# Nanobody against a Microviridae nonstructural protein: design notebook

Target, a nonstructural protein from unclassified Microviridae: MILQIFSVRDVQAEAFMQPFFAPAIGAALRSLTDAVNDEKHEFSKHSSDYTLYHLGSFDDNTGMVIPEDTPKRIISCLELVMKTTN

Starting nanobody, numbered sequentially along the chain: QVQLAESGGGLVQPGGSLRLSCSASGGTFDSHYSGWYRQAPGKQRELVASIFGTGDIKTNYADSVKGRFTISRDNVEKRVYLEMNNLKPEDTAVYYCNALVDDDLYWGQGTQVTVSS

Computed backbone of the complex, before any changes:
């Protein structure tokens, strides 16, 4: 199976956070949207500081990692915030 | 070269309805994710509705539009829709779609929606 490798970049830390895997960009977006809209999650508190990147792929049969030439920007966490009342 | 285009915007009176459409060109539209966003003057762009998946569909809505707006997707016509009912002046904004096309995320150019008497 080919897994995609993602990371969230924290602008304040000027660093990429621990990467994570998902089968596709859509799955990563679903998980990130849930995190951004969870009041207990770090991403909900300063969403404009966090941006999703695609880093590469991983083949779980061969163990090979195929990186992007450079991290590919996907979307800011700010763009995933669902406004609530107040 | 992939491009997304929004249509269906315009001027409408309070209480009215509009149906926005988003289509893709230059790629294969079979998206597991699409979203509708809006940006009012002087405000940040906000997510209005999102739709995930092709089999087990999940939709999400901002509280301000829940019950009034419906996001849907037609994989045959290769379009994403936002059906907007009971429109209010605070819904006035430029509306943008984004969607996955060929496993990449693209944004449209926006369509103006104005709710005013």

Both the structures and the outcomes below are computed by a prediction model, not measured, and may not reflect real binding.

## The three CDR loops

The first mutant is K58Q, in CDR2 of the binder. It comes out behind the starting design in the prediction, so K58 stays. The model does not place either version reliably on the target, so there are no contacts to compare. Glutamine keeps a polar side chain of similar length but gives up lysine's positive charge, and that loss may be what costs it.

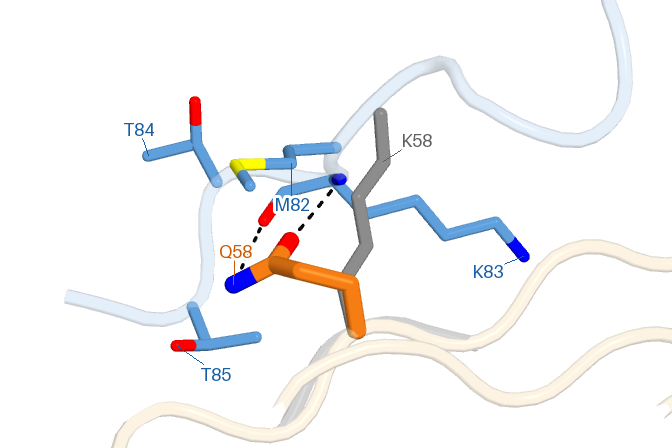
Close-up of K58Q, with the old side chain in gray, the new one in orange and target residues M82, K83, T84 and T85 in blue; the old binder is laid onto the new pose. Throughout, dashed lines are the polar contacts of just the one model drawn; the text counts only contacts that most of the models share.

Next comes L100M, in CDR3, again made on the starting design. This mutant is less likely to bind, by the model, and the template keeps L100. Leucine and methionine are both nonpolar and close in size, so the exchange is a mild one. With neither version docked dependably, the contacts cannot say why methionine does worse.

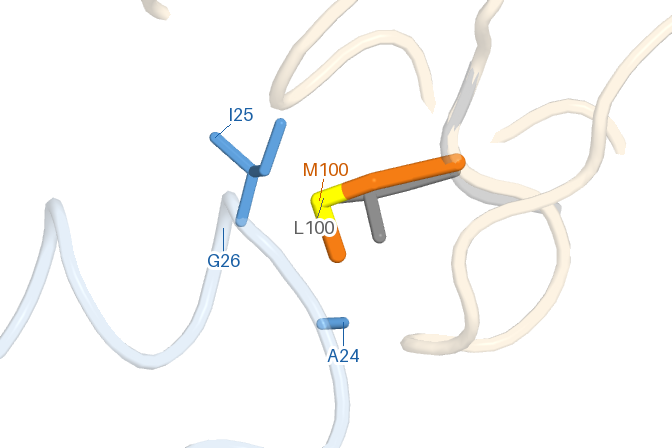
Close-up of L100M, with target residues A24, I25 and G26 drawn and the old binder laid onto the new pose.

The third mutant is Y33G, in CDR1. The change is predicted to be damaging, and Y33 is retained. Glycine removes the whole side chain, taking away both the aromatic ring and the hydroxyl group. The placement on the target is uncertain before and after, so no particular lost contact can be named.

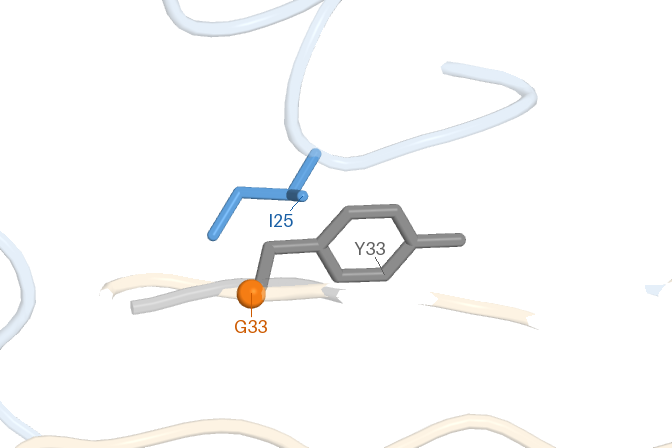
Close-up of Y33G, with target residue I25 drawn and the old binder laid onto the new pose.

The same CDR1 position is then tested with Y33L. Predicted binding is weaker here too, and the tyrosine remains in the template. Leucine restores some greasy bulk that glycine lacks, yet it still falls short of the original. What the two replacements have in common is the loss of the aromatic ring and its hydroxyl, which suggests that one or both matter, although no dependable pose shows where.

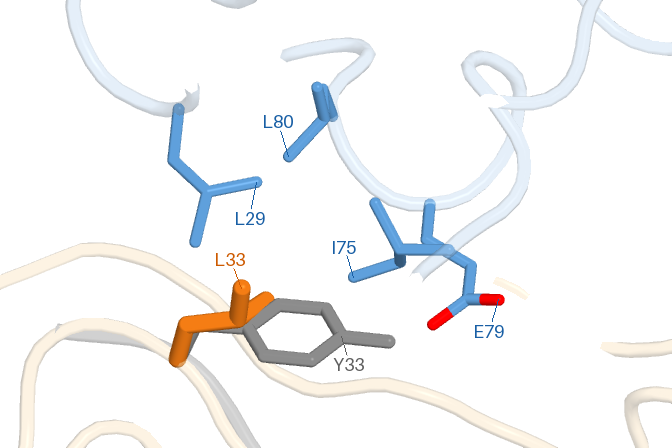
Close-up of Y33L, with target residues L29, I75, E79 and L80 drawn and the old binder laid onto the new pose.

F52E puts a negative charge in CDR2 where the template has a phenylalanine. The mutant comes out behind in the prediction, and F52 is kept. Glutamate swaps a large nonpolar ring for a smaller, charged group. If this position faces a nonpolar part of the target, that would be a poor trade, but the model offers no settled contacts to confirm it.

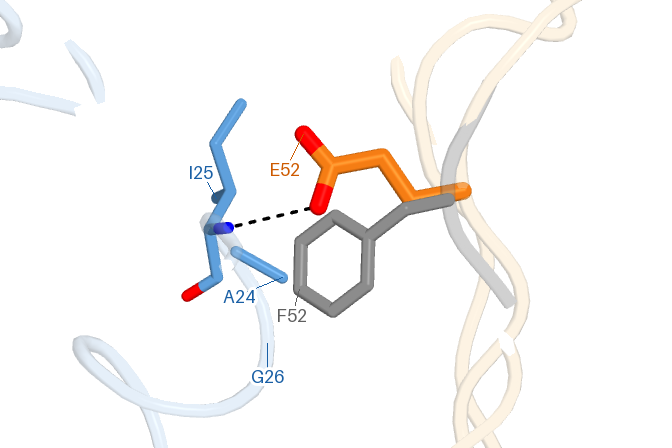
Close-up of F52E, with target residues A24, I25 and G26 drawn and the old binder laid onto the new pose.

F52R tries the opposite charge at the same place. It is also less likely to bind, by the model, so the phenylalanine stays once more. Arginine is long and positively charged, while glutamate is shorter and negative. Since both fall behind, the sign of the charge is probably not the issue; losing the nonpolar ring is the simpler explanation. Here too, the pose is too uncertain to check.

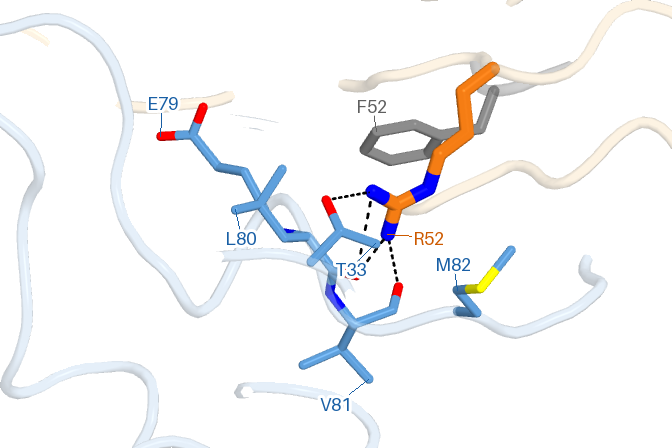
Close-up of F52R, with target residues T33, E79, L80, V81 and M82 drawn and the old binder laid onto the new pose.

K58L returns to the lysine in CDR2, this time replacing it with a nonpolar side chain. Predicted binding is weaker, and K58 remains. Glutamine and leucine differ in polarity but share the absence of a positive charge, so the two results together hint that the charge is useful. Without a reliable pose, its partner on the target cannot be identified.

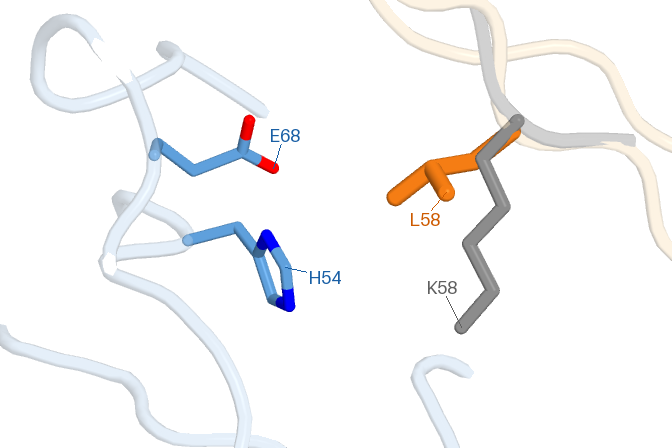
Close-up of K58L, with target residues H54 and E68 drawn and the old binder laid onto the new pose.

## The middle of CDR2

T54W replaces a small polar threonine with the largest aromatic side chain. This mutant is more likely to bind, by the model, and W54 is carried forward. It is also the first version with a pose the model trusts. In that pose the tryptophan lies against P23, A24 and A27 of the target, and its backbone hydrogen-bonds to R30. The threonine has no dependable contacts for comparison. A plausible reading is that a broad nonpolar ring suits this patch of proline and alanines, where threonine has little surface to offer.

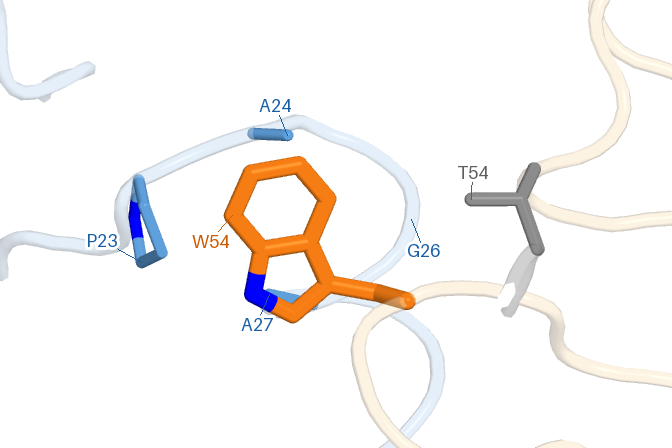
Close-up of T54W, with target residues P23, A24, G26 and A27 drawn and the old binder laid onto the new pose.

## The CDR1 edge and CDR3

With W54 in place, H32G strips the side chain from a CDR1 histidine. The change is predicted to be advantageous, and G32 joins the template. H32 makes only slight contact with A24 and G26 of the target, and G32 keeps just a light touch on G26, so little is given up locally. Elsewhere, the binder's D63 gains a hydrogen bond to T85 and L100 comes to rest on L29, while K58 now sits near R30, a like charge that should not help. The improvement may therefore come from small adjustments around the interface rather than from glycine itself.

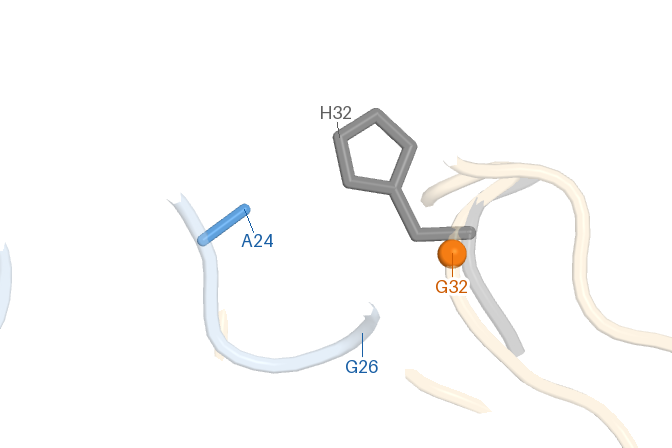
Close-up of H32G, with target residues A24 and G26 drawn.

L105I exchanges one nonpolar CDR3 side chain for another of the same size but a different shape. It comes out ahead in the prediction, and I105 is carried forward. Both leucine and isoleucine lean on I75 of the target, so the contact at this position looks unchanged. The differences appear nearby: Y33 now meets L80, and D103 touches I25 while its backbone hydrogen-bonds to K72. Isoleucine's branching close to the backbone may let the loop settle better, though that is only an inference.

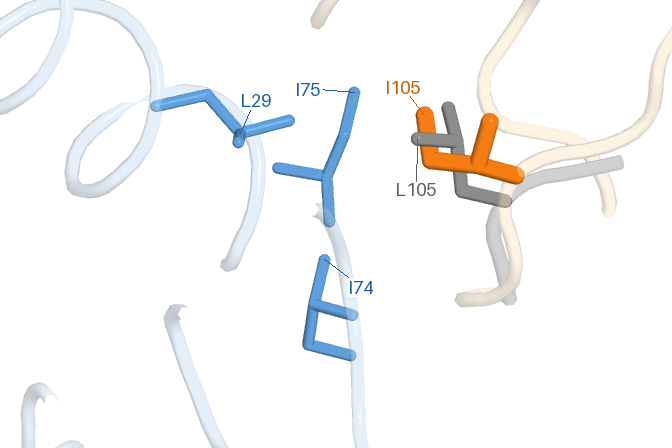
Close-up of L105I, with target residues L29, I74 and I75 drawn.

## The start of CDR2

S50V replaces a small polar serine with a slightly larger nonpolar valine. Predicted binding is stronger, and V50 enters the template. Both side chains only graze M82 of the target, so the direct contact barely changes in kind. The binder's N60 now also rests against M82. A nonpolar side chain is a more natural neighbor for methionine than serine's hydroxyl, which may account for the gain.

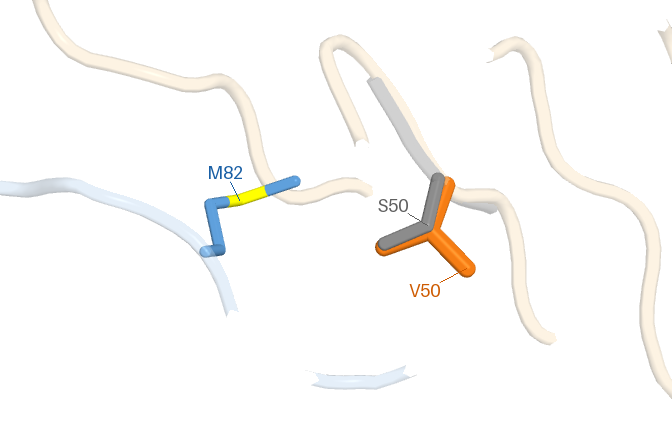
Close-up of S50V, with target residue M82 drawn.

F52L can now be judged in a pose the model trusts. The change is predicted to be severely damaging, much worse than the template, and F52 stays. The phenylalanine covers L29, R30 and T33 on the target; the leucine abandons all three and touches M82 instead. The whole pose shifts with it. Y33 moves from L29 to I75, and R45 loses its salt bridge with E79. Y37 trades a hydrogen bond to the backbone of E79 for one to its side chain, and W54 picks up contact with G26. Leucine is nonpolar too, so greasiness alone does not seem to be enough; the larger aromatic ring is probably what holds this spot.

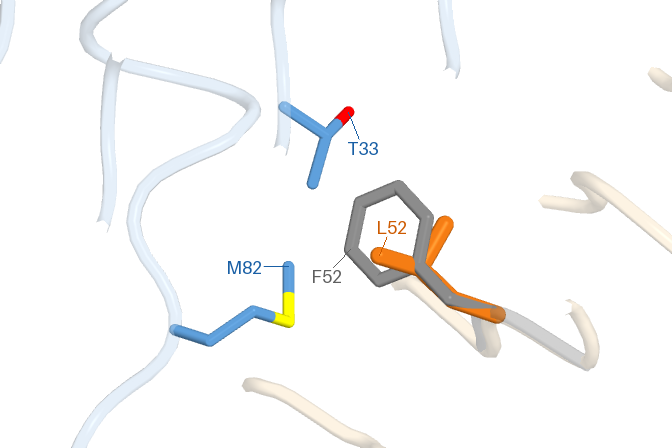
Close-up of F52L, with target residues T33 and M82 drawn and the old binder laid onto the new pose.

## CDR3 along the strand

I105L puts leucine back at the CDR3 position where isoleucine now sits. This mutant is less likely to bind, by the model, and I105 is kept. Both side chains rest on I74 and I75 of the target, and the leucine version even adds contact between L100 and L29. The contacts therefore do not explain the loss. The result does agree with the earlier exchange at this position, and since the two residues are equal in size and polarity, shape is the likeliest difference.

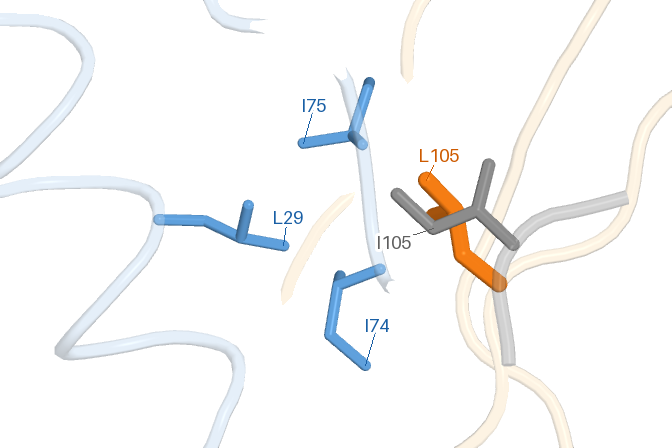
Close-up of I105L, with target residues L29, I74 and I75 drawn.

D104Q removes a negative charge from CDR3. The change is predicted to be tolerated, with no clear difference from the template, which keeps D104. The aspartate lies against K72 of the target and forms a salt bridge with it. The glutamine stays against K72 but, being neutral, cannot keep the salt bridge. That the prediction hardly moves suggests this charge pair adds little overall, or that the remaining contact makes up for it.

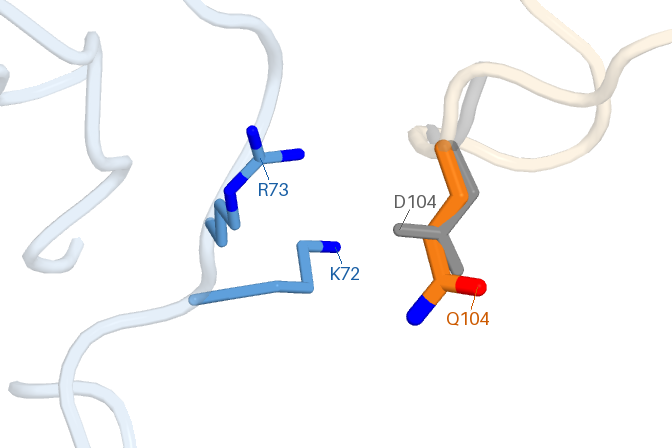
Close-up of D104Q, with target residues K72 and R73 drawn.

L100F enlarges the CDR3 leucine into an aromatic ring. It comes out far behind in the prediction, and L100 remains. On paper the phenylalanine does more: it reaches I25, L29 and I74 of the target, where the leucine touches only I25, and W54 gains contact with G26. But D103 loses its contact with I25, and I105 no longer touches I74. The likely lesson is that the bulkier ring crowds its CDR3 neighbors, so extra contact at one residue does not make a better interface.

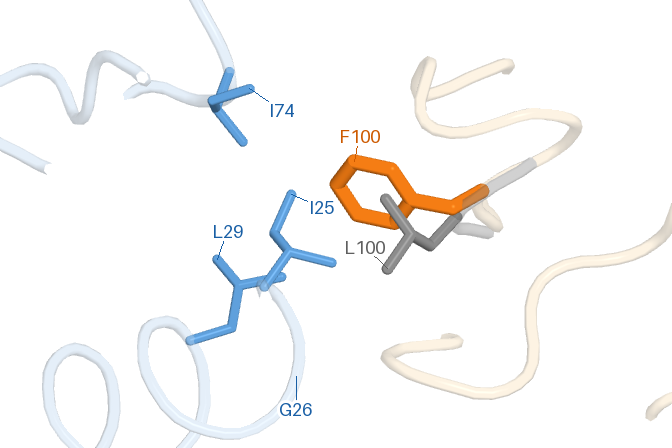
Close-up of L100F, with target residues I25, G26, L29 and I74 drawn.

## CDR2 beside the helix

D56Y swaps a small, negatively charged CDR2 residue for a large aromatic one. Predicted binding is about the same, and the template keeps D56. The aspartate meets R30 of the target through a backbone hydrogen bond, not through its side chain. The tyrosine gives up that bond and lays its side chain against R30 instead. One kind of contact seems to stand in for the other.

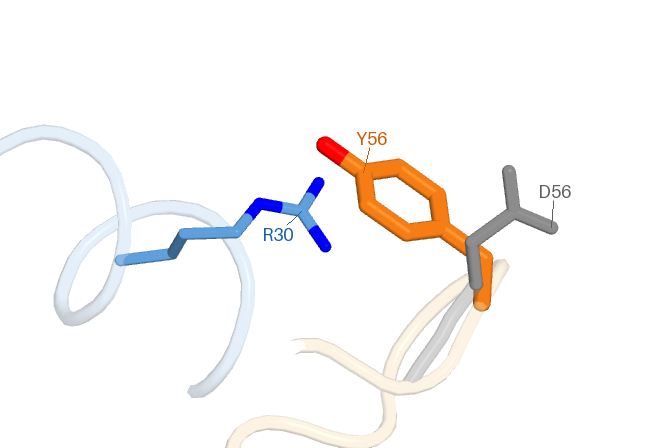
Close-up of D56Y, with target residue R30 drawn.

W54Y trims the CDR2 tryptophan to a smaller aromatic residue with a hydroxyl. The model sees no real difference, so the change is tolerated and W54 stays. Both side chains cover the same three target residues, P23, A24 and A27. An aromatic ring of either size appears to serve this patch.

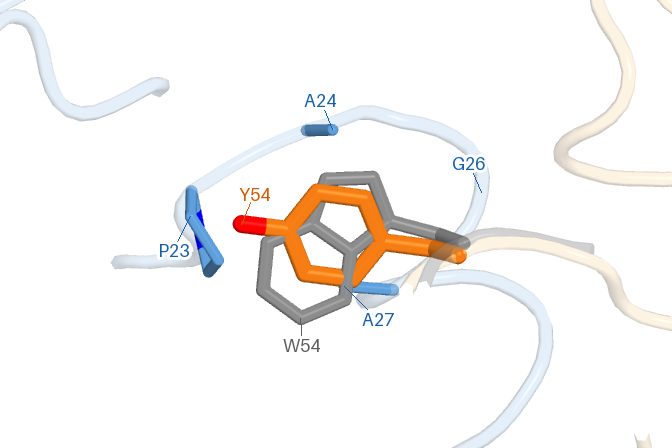
Close-up of W54Y, with target residues P23, A24, G26 and A27 drawn.

The overall best is thus the template carrying T54W+H32G+L105I+S50V, predicted to be far better than the starting design: QVQLAESGGGLVQPGGSLRLSCSASGGTFDSGYSGWYRQAPGKQRELVAVIFGWGDIKTNYADSVKGRFTISRDNVEKRVYLEMNNLKPEDTAVYYCNALVDDDIYWGQGTQVTVSS

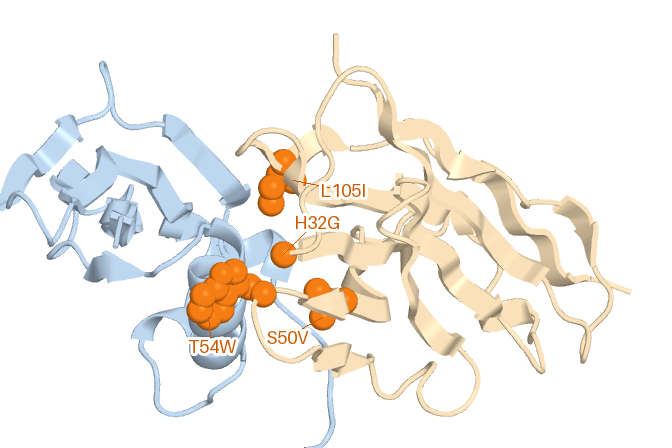
The whole final complex, with the target in pale blue, the binder in pale orange and the side chains that differ from the start as orange spheres.

## What this target wants from a binder

The predictions favor a largely nonpolar interface with charged contacts around it. In CDR2, position 52 wants phenylalanine against L29, R30 and T33 of the target: glutamate, arginine and leucine all do worse. Position 54 wants a broad aromatic ring over P23, A24 and A27, and tryptophan and tyrosine serve about equally well. Position 50 does better with valine than with serine near M82.

In CDR3, position 100 favors leucine against I25; methionine is worse and phenylalanine much worse, so bulk should not be added there. Position 105 favors isoleucine over leucine against I74 and I75, a preference seen in both directions. In CDR1, tyrosine at 33 rests on L29 and L80, and neither glycine nor leucine replaces it, although both were tried before the pose was dependable. Position 32 does better with glycine than with histidine.

Among the charged residues, K58 is worth keeping. In the final model it forms a salt bridge with D34, which fits the losses with glutamine and leucine, even though R30 sits close by with the same charge. The salt bridge from D104 to K72 looks dispensable, and position 56 accepts either aspartate or tyrosine beside R30. R45 and Y37 at E79, and D63 at K83, T84 and T85, also support the modelled interface, but they were never varied, so their importance remains open.

The main things to avoid are charge or lost aromaticity at 52, extra bulk at 100, and judging a change by its number of contacts alone.